# Swapping residues in an antibody against an EthD family reductase

The target was an EthD family reductase from Erythrobacteraceae: MYRLINLYPTPDDPEEFKRYFVEVHLPLGANVPGAIRRGYAFAPDIQINGDIDCFCVFEADYESKEALLAALATPEAAAAGADVPNYSPKPARSLLYELTEI

The starting antibody Fv, with its heavy (HC) and light (LC) chains each numbered sequentially, was: VH: EVQLVESGGGLVKPGGSLRLSCAASGFPFDYSPMNWVRQAPGKGLEWVGRIRSKANGAPTDYAAPVKGRFTISRDDSKNTLYLQMNSLKSEDTAVYYCTTEEWVLALLELRAYWGQGTLVTVSS VL: QSVLTQPPSVSGAPGQRVTISCTGSSSNSGLKNDVYWYQQLPGTAPKLIIYGNDERLSGVPDRFSASKSGPSASLAITGLQAEDEADYYCQSLDDKNSSKRVFGTGTKVTVL

Co-folded model of the target and the binder:
């Protein structure tokens, strides 16, 4: 399993971020093929060593690295990527990694 | 291949008006926020303003020196960004660039796209 | 207006190291947002070379590097070459309004 995580920093207008992300961005991102699972959270409840500037987490799982990279190469992914600066002009941090289960 | 091509620059008298265009291709223009940046001859870069996508209501943001005088608009059917400049002053003399950034997910990389610029000269 | 302050010029001989500082001032004194670096060769549009404080774009030589610490950022060029002679700008977002871009004052790099 291969996982994508996007970490969005705190926006200037949190309520507008939430509205646009849910109403516009997520439907656009739903067109991107191949995800086994997608999820998001706003304002993570608990941070240990709490200096992480993170307002929104988006997660998606794919069967493999090849499946994720193929999804990112689609026109649907290009549209989703182009949309990000409309609601998050501050750059997000992204992690892509193989998830090893224990 | 991404292209941004500005046009409409020229000589104009103080108090005059000019409309710049930026023809875009090779990226998802409809979904992209677009910026204008200017550079006075021999000087540094200065951000002019931004327009976001129509899905976001096409809101605009402007730098203080141009607010109220300049208007940014977009026509997604023509893949074209516009800058309407009114009440022009000598300090508006500059090369005007359209520019945008794209998070290219296929490459896992941020890309910045700039046009070649168009010269606006405001002179009596 | 917000300004990012850079030295007007720096110079070095071929093979040397030069550094360019970028310090937040006025309304951007915290330099809270990520710093980007642009190279502008004479007569051309700016070219993004570094984003996210320290991430080089593909095709940018590894002799270019950058860092950010608090209200200060720095671009370093090691192994200075004649083709590095250009103007360099830092860029960030306004501390109070991330809708606004803020450019540095610019630094001319001269290769002696």
């Amino acid at each position: 399993m291969y996982r994508l995580i996007n970490l969005y920093p705190t926006p200037d207008d949190p309520e507008e971020f939430k509205r646009y992300f849910v109403e516009v961005h997520l439907p656009l991102g739903a067109n991107v093929p191949g995800a086994i699972r997608r999820g998001y959270a706003f304002a993570p409840d608990i941070q240990i060593n709490g200096d992480i500037d993170c307002f929104c987490v988006f997660e998606a799982d794919y069967e493999s690295k090849e499946a994720l990279l193929a999804a990112l190469a689609t026109p649907e992914a290009a549209a989703a990527g182009a949309d990000v600066p409309n609601y998050s002009p501050k750059p997000a941090r992204s992690l892509l990694y193989e998830l090893t289960e224990i | 291949e991404v292209q941004l091509v500005e046009s409409g620059g020229g000589l104009v008298k103080p108090g005059g008006s000019l409309r710049l265009s930026c023809a875009a291709s090779g990226f998802p223009f409809d979904y992209s926020p677009m910026n204008w940046v200017r550079q006075a001859p021999g000087k540094g870069l200065e951000w002019v303003g931004r327009i976001r996508s129509k899905a976001n209501g096409a809101p605009t943001d402007y730098a203080a020196p141009v607010k109220g005088r300049f208007t940014i608009s977009r026509d997604d059917s023509k893949n074209t960004l516009y800058l309407q400049m009114n009440s022009l002053k000598s300090e508006d003399t500059a090369v005007y660039y359209c520019t945008t950034e794209e998070w290219v997910l296929a490459l896992l990389e941020l890309r910045a796209y700039w046009g070649q610029g168009t010269l606006v000269t405001v002179s009596s | 207006q917000s300004v990012l302050t850079q030295p007007p010029s720096v110079s070095g001989a071929p093979g040397q190291r030069v550094t360019i500082s970028c310090t937040g001032s006025s309304s951007n004194s915290g330099l809270k947002n990520d710093v980007y670096w642009y190279q502008q060769l004479p007569g051309t549009a700016p070219k993004l070379i570094i984003y996210g404080n320290d991430e080089r774009l593909s095709g940018v030589p590894d002799r270019f590097s950058a860092s950010k610490s608090g209200p200060s950022a720095s671009l370093a060029i090691t192994g200075l070459q004649a083709e590095d002679e250009a103007d360099y700008y830092c860029q960030s977002l306004d501390d109070k309004n991330s809708s606004k871009r803020v450019f540095g004052t610019g630094t001319k790099v001269t290769v002696l």

Every structure and binding outcome here came from computation, not from experiment.

1. Computationally, the binder carrying HC S32→V + LC S98→I bound far less well than the starting design. LC S98 had hydrogen-bonded to target D12 through both side chain and backbone, and rested against target K90. Isoleucine touched target P11, D12 and P89 but made neither bond. HC V32 settled against target A82, while neighboring heavy-chain contacts with target A78, A79 and Y20 disappeared. Either swap could have been responsible.

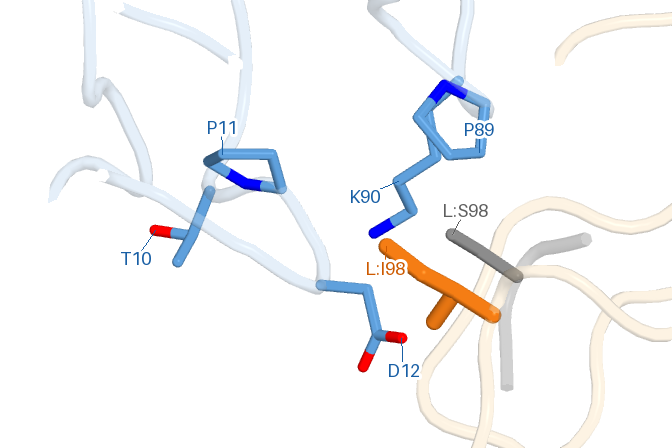
LC S98→I near target D12, P89 and K90, with the old side chain gray, the new one orange and target residues blue. Here and below, any dashes link polar atoms that lie close in one sampled model; the discussion ignores those that don't recur across predictions.

2. For HC Y31→V + HC S32→H, the prediction was much weaker binding than the start. The ring of HC Y31, in the first heavy-chain loop, had lain against target L28, A79 and A82. Valine kept the backbone hydrogen bond to target N86 but was probably too short to reach that nonpolar patch. HC H32 met target A82, while HC P28 lost target A78 and A82.

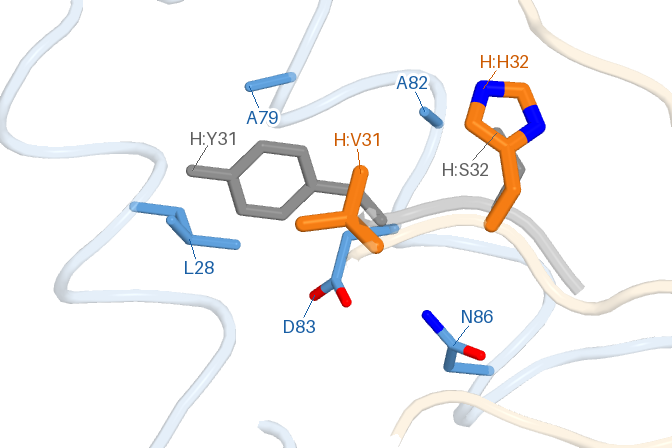
HC Y31→V + HC S32→H beside target L28, A79, A82 and N86.

3. HC S53→L + HC W103→H rendered the binder far less potent than the start, according to the prediction. HC S53, in the second loop, had hydrogen-bonded to target Y20 and N86, which a leucine side chain cannot do. HC W103 had only grazed target G81. The new complex could not be modelled reliably, so blaming the lost hydroxyl remained a guess.

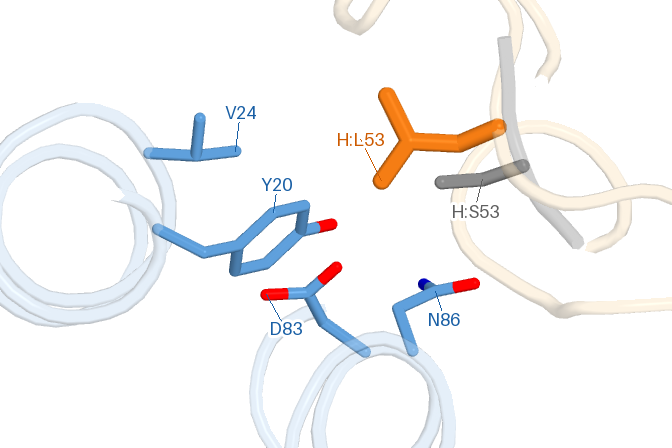
HC S53→L with target Y20, V24, D83 and N86.

4. Next came HC N56→Y + LC D34→E, which raised the predicted affinity. HC N56 had touched only target Y20. The larger tyrosine spread across target E16, Y20, N86 and Y87 and hydrogen-bonded to E16, although HC S53 lost its bond to target Y20. LC E34 kept the salt bridge to target R93 but let go of target P91. The ring's wider coverage seemed the likelier benefit. This became the best design so far.

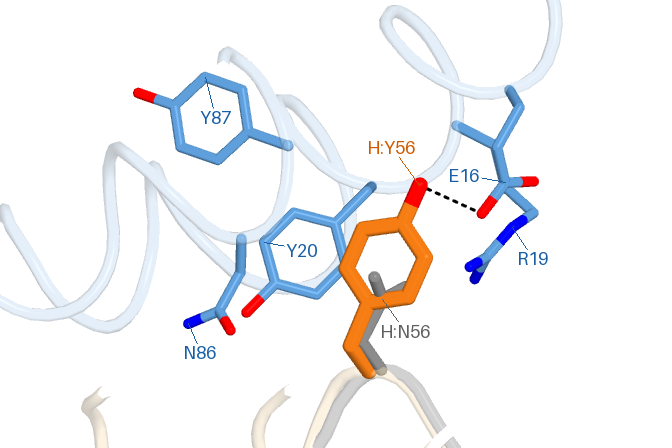
HC N56→Y among target E16, Y20, N86 and Y87.

5. The effect of HC R52→K + HC E102→W on predicted binding was positive. Lysine, like arginine, hydrogen-bonded to the backbone of target N86. In the third loop, HC E102 had scarcely reached target A78, whereas tryptophan lay on target A78 and A82, alanines that plausibly suited a ring better than a charge. HC Y31 also gained target D83, and HC Y56 lost its bond to target E16. Both swaps were carried forward.

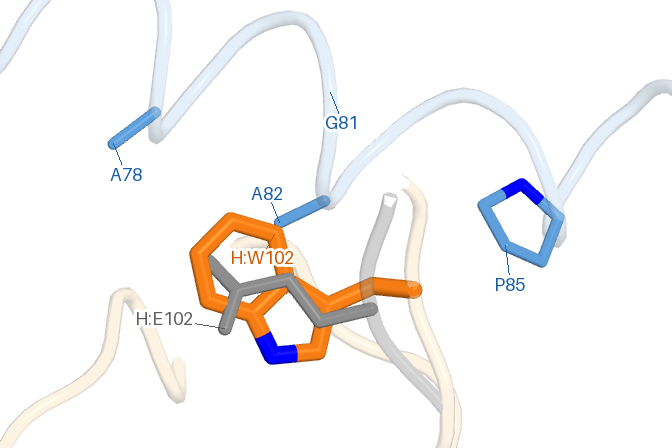
HC E102→W beside target A78, G81, A82 and P85.

6. In the model, the design with HC P28→Y + LC Y36→I bound less well than the best design so far. HC P28 had fitted against target A78, A79 and A82, and the tyrosine, despite its size, missed A82. LC Y36 had brushed target P91, while isoleucine found no lasting contact. Each swap gave something up, and neither was kept.

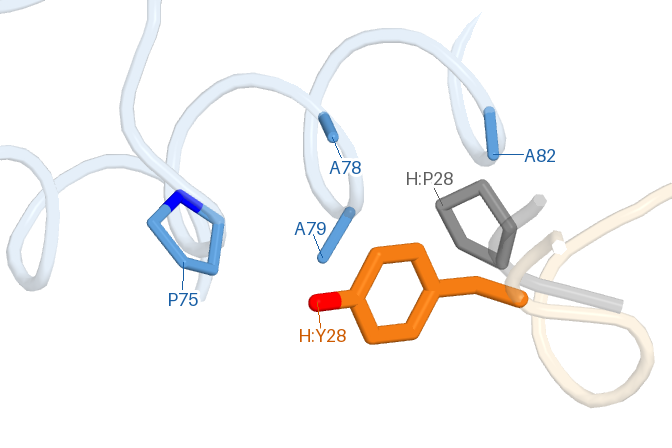
HC P28→Y near target A78, A79 and A82.

7. With HC S53→Q + HC L105→S, computed binding weakened. Glutamine hydrogen-bonded to target Y20 and D83 and retained the backbone bond to target N86. However, HC L105 had nestled against target L72, A77 and G81, and serine held none of them. HC Y31 and HC Y56 also shed contacts. The new polar bonds apparently could not repay the lost packing.

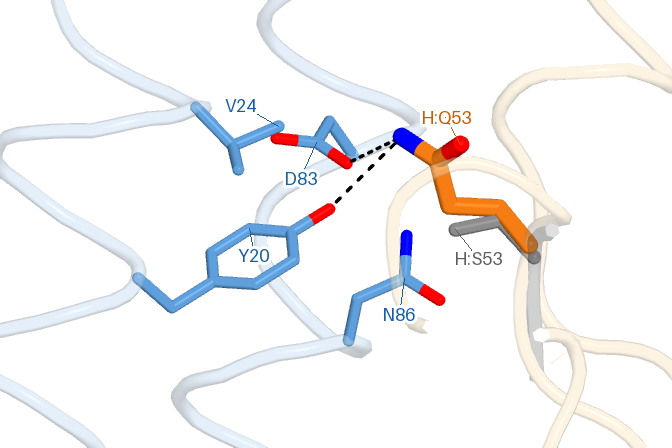
HC S53→Q with target Y20, D83 and N86.

8. HC K52→R + HC Y56→N, which restored two starting residues, was predicted to make the binder less potent. Arginine engaged target N86 just as lysine had. Asparagine kept only target Y20, giving up target E16, N86 and Y87. That pointed to the ring at HC 56 as the important loss, though the paired swaps could not prove it.

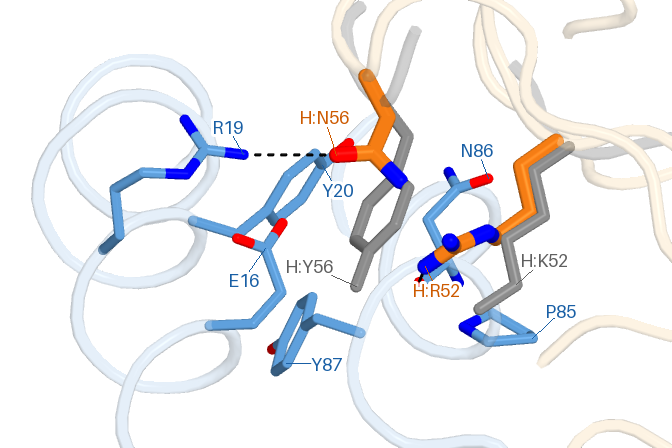
HC K52→R + HC Y56→N near target E16, Y20, N86 and Y87.

9. Then came HC Y31→K + HC Y56→T, and the expected affinity fell below that of the best design so far. Lysine preserved much of the role of HC Y31, reaching target L28, A79 and A82, presumably with its long carbon chain, but missing target D83. Threonine touched target Y20 and N86 while leaving target E16 and Y87 uncovered.

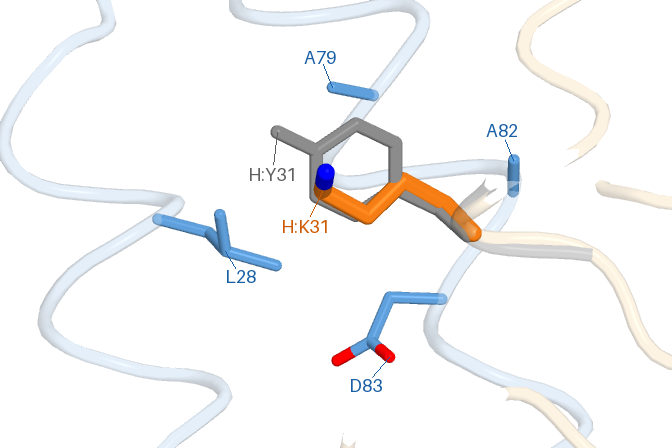
HC Y31→K beside target L28, A79, A82 and D83.

10. HC P33→W + HC W103→S had a positive effect on modelled binding. HC W33 kept the proline's contact with target P85 and traded target N86 for P89. HC 103 only skimmed target G81, before and after. Elsewhere, HC W102 gained target P85 and HC Y56 regained its bond to target E16, while HC Y31 and HC L105 lost some packing. The benefit may therefore have been partly indirect. This became the best design so far.

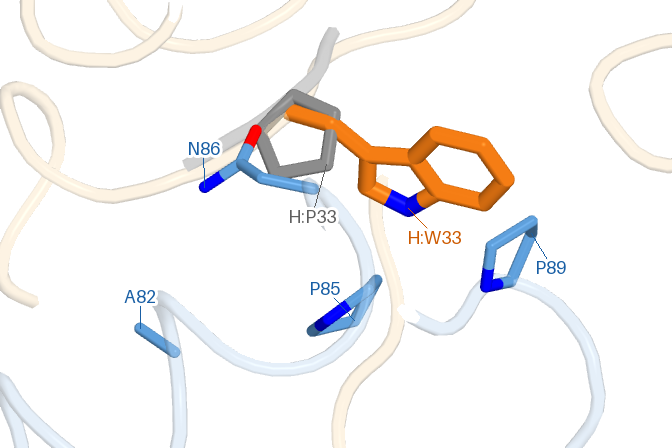
HC P33→W with target P85, N86 and P89.

11. Computationally, the binder carrying HC W33→A + HC K52→R bound about as well as the best design so far, which stayed in place. Alanine gave up target P85 and P89 and made only glancing contact with target A82 and N86, while arginine held N86 as lysine had. The tryptophan thus looked dispensable, hinting that HC W103→S had contributed to the previous gain, unless arginine compensated here.

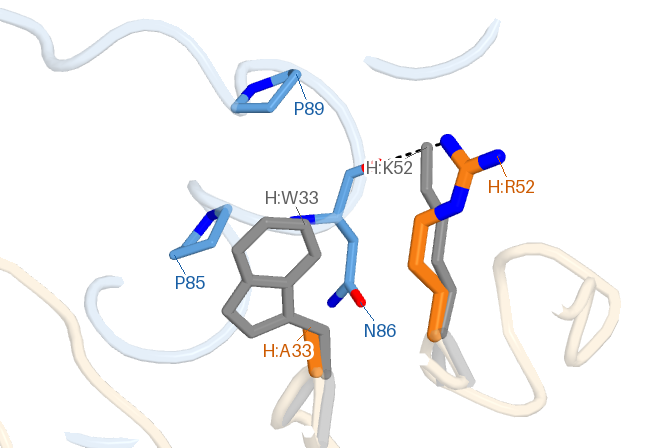
HC W33→A + HC K52→R near target P85, N86 and P89.

12. For HC Y56→W + LC S98→R, predicted binding was greatly weakened. Tryptophan covered the same target residues as tyrosine, without the hydrogen bond to target E16. LC R98 formed a salt bridge with target D12 and a bond to the backbone of target T10, but brought its positive charge close to target K90, which LC L93 no longer touched. Repulsion may have outweighed the new bonds.

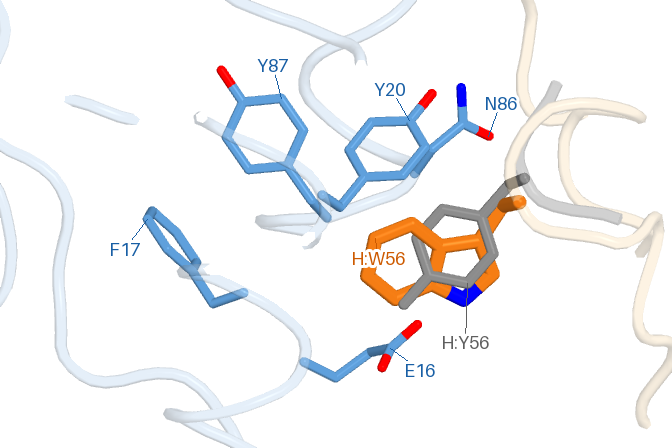
HC Y56→W among target E16, F17, Y20, N86 and Y87.

13. HC Y56→L + LC K96→S left the binder far less potent in the prediction. Leucine retained target Y20 and N86 but lost target E16 and Y87, suggesting that a merely greasy side chain was not enough. LC 96 hardly touched target D12 as either lysine or serine, so the contacts did not fully explain the size of the drop.

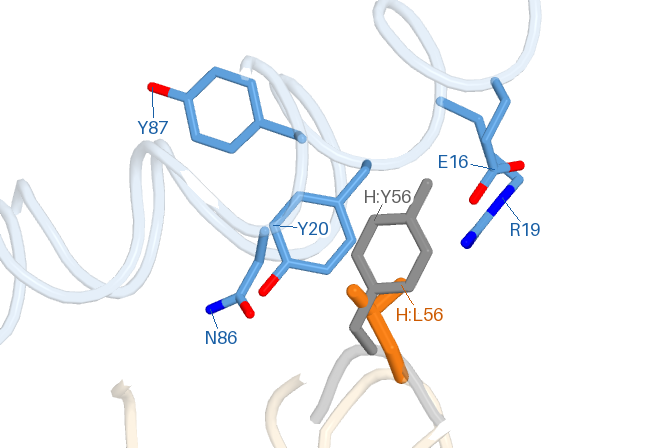
HC Y56→L beside target E16, Y20, N86 and Y87.

14. The next design carried LC L93→D + LC S98→D, and its predicted affinity was sharply lowered. Both original residues, in the third light-chain loop, had leaned on target K90, and LC S98 had hydrogen-bonded to target D12. The model found no trustworthy binding arrangement, so repulsion between the new acids and target D12 was only a possible cause.

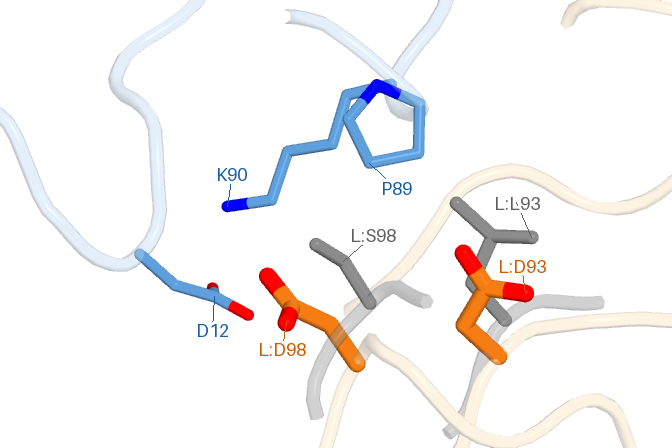
LC L93→D + LC S98→D, laid onto the earlier design's pose, with target D12, P89 and K90.

15. The computed effect of HC Y56→W + LC N97→K was roughly neutral, and the swaps were not kept. Tryptophan again spanned target E16, Y20, N86 and Y87 without the hydrogen bond, and LC 97 stayed at the fringe of target D12. Ring coverage seemed to matter more than that bond, which made LC S98→R the likely culprit in design 12.

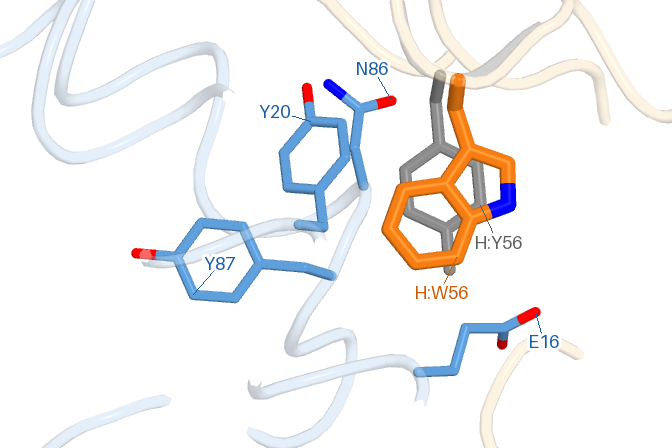
HC Y56→W with target E16, Y20, N86 and Y87.

The best overall was design 10, predicted with a confident interface to bind far better than the start. It carried HC P33→W + HC R52→K + HC N56→Y + HC E102→W + HC W103→S + LC D34→E.

Its sequence was: VH: EVQLVESGGGLVKPGGSLRLSCAASGFPFDYSWMNWVRQAPGKGLEWVGRIKSKAYGAPTDYAAPVKGRFTISRDDSKNTLYLQMNSLKSEDTAVYYCTTEWSVLALLELRAYWGQGTLVTVSS VL: QSVLTQPPSVSGAPGQRVTISCTGSSSNSGLKNEVYWYQQLPGTAPKLIIYGNDERLSGVPDRFSASKSGPSASLAITGLQAEDEADYYCQSLDDKNSSKRVFGTGTKVTVL

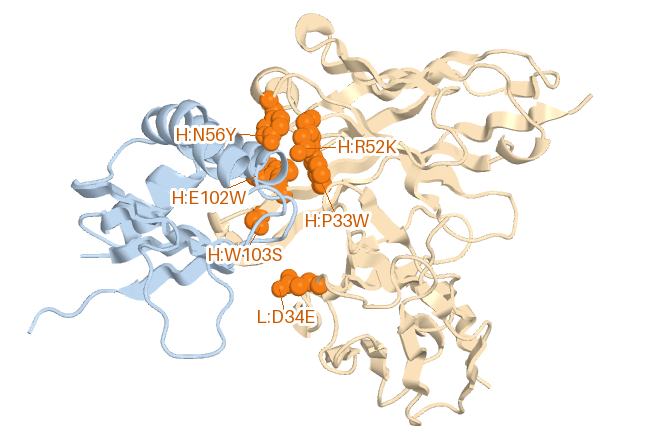
The final complex, with the target pale blue, the binder pale orange and side chains that differ from the start as orange spheres.

Because swaps came in pairs, the lessons for single positions are inferences. The predictions favored a large aromatic at HC 56, covering target E16, Y20, N86 and Y87. Target N86 was also held by hydrogen bonds from HC S53, the backbone of HC Y31, and lysine or arginine at HC 52. The nonpolar surface around target L28, A78, A79, A82 and P85 suited HC P28, HC Y31 and HC W102, while leucines at HC 105 and HC 108 covered target L72 and L96. HC 33 appeared flexible about size, and HC 103 needed no bulk.

On the light chain, the favored designs had an acid at LC 34 facing target R93, leucine at LC 93 against target K90, and a small, neutral serine at LC 98 bonding to target D12. The predictions argued against bulky or charged replacements for that serine, non-aromatic residues at HC 56, larger residues at HC 32 or HC 53, and short side chains at HC 31 or HC 105.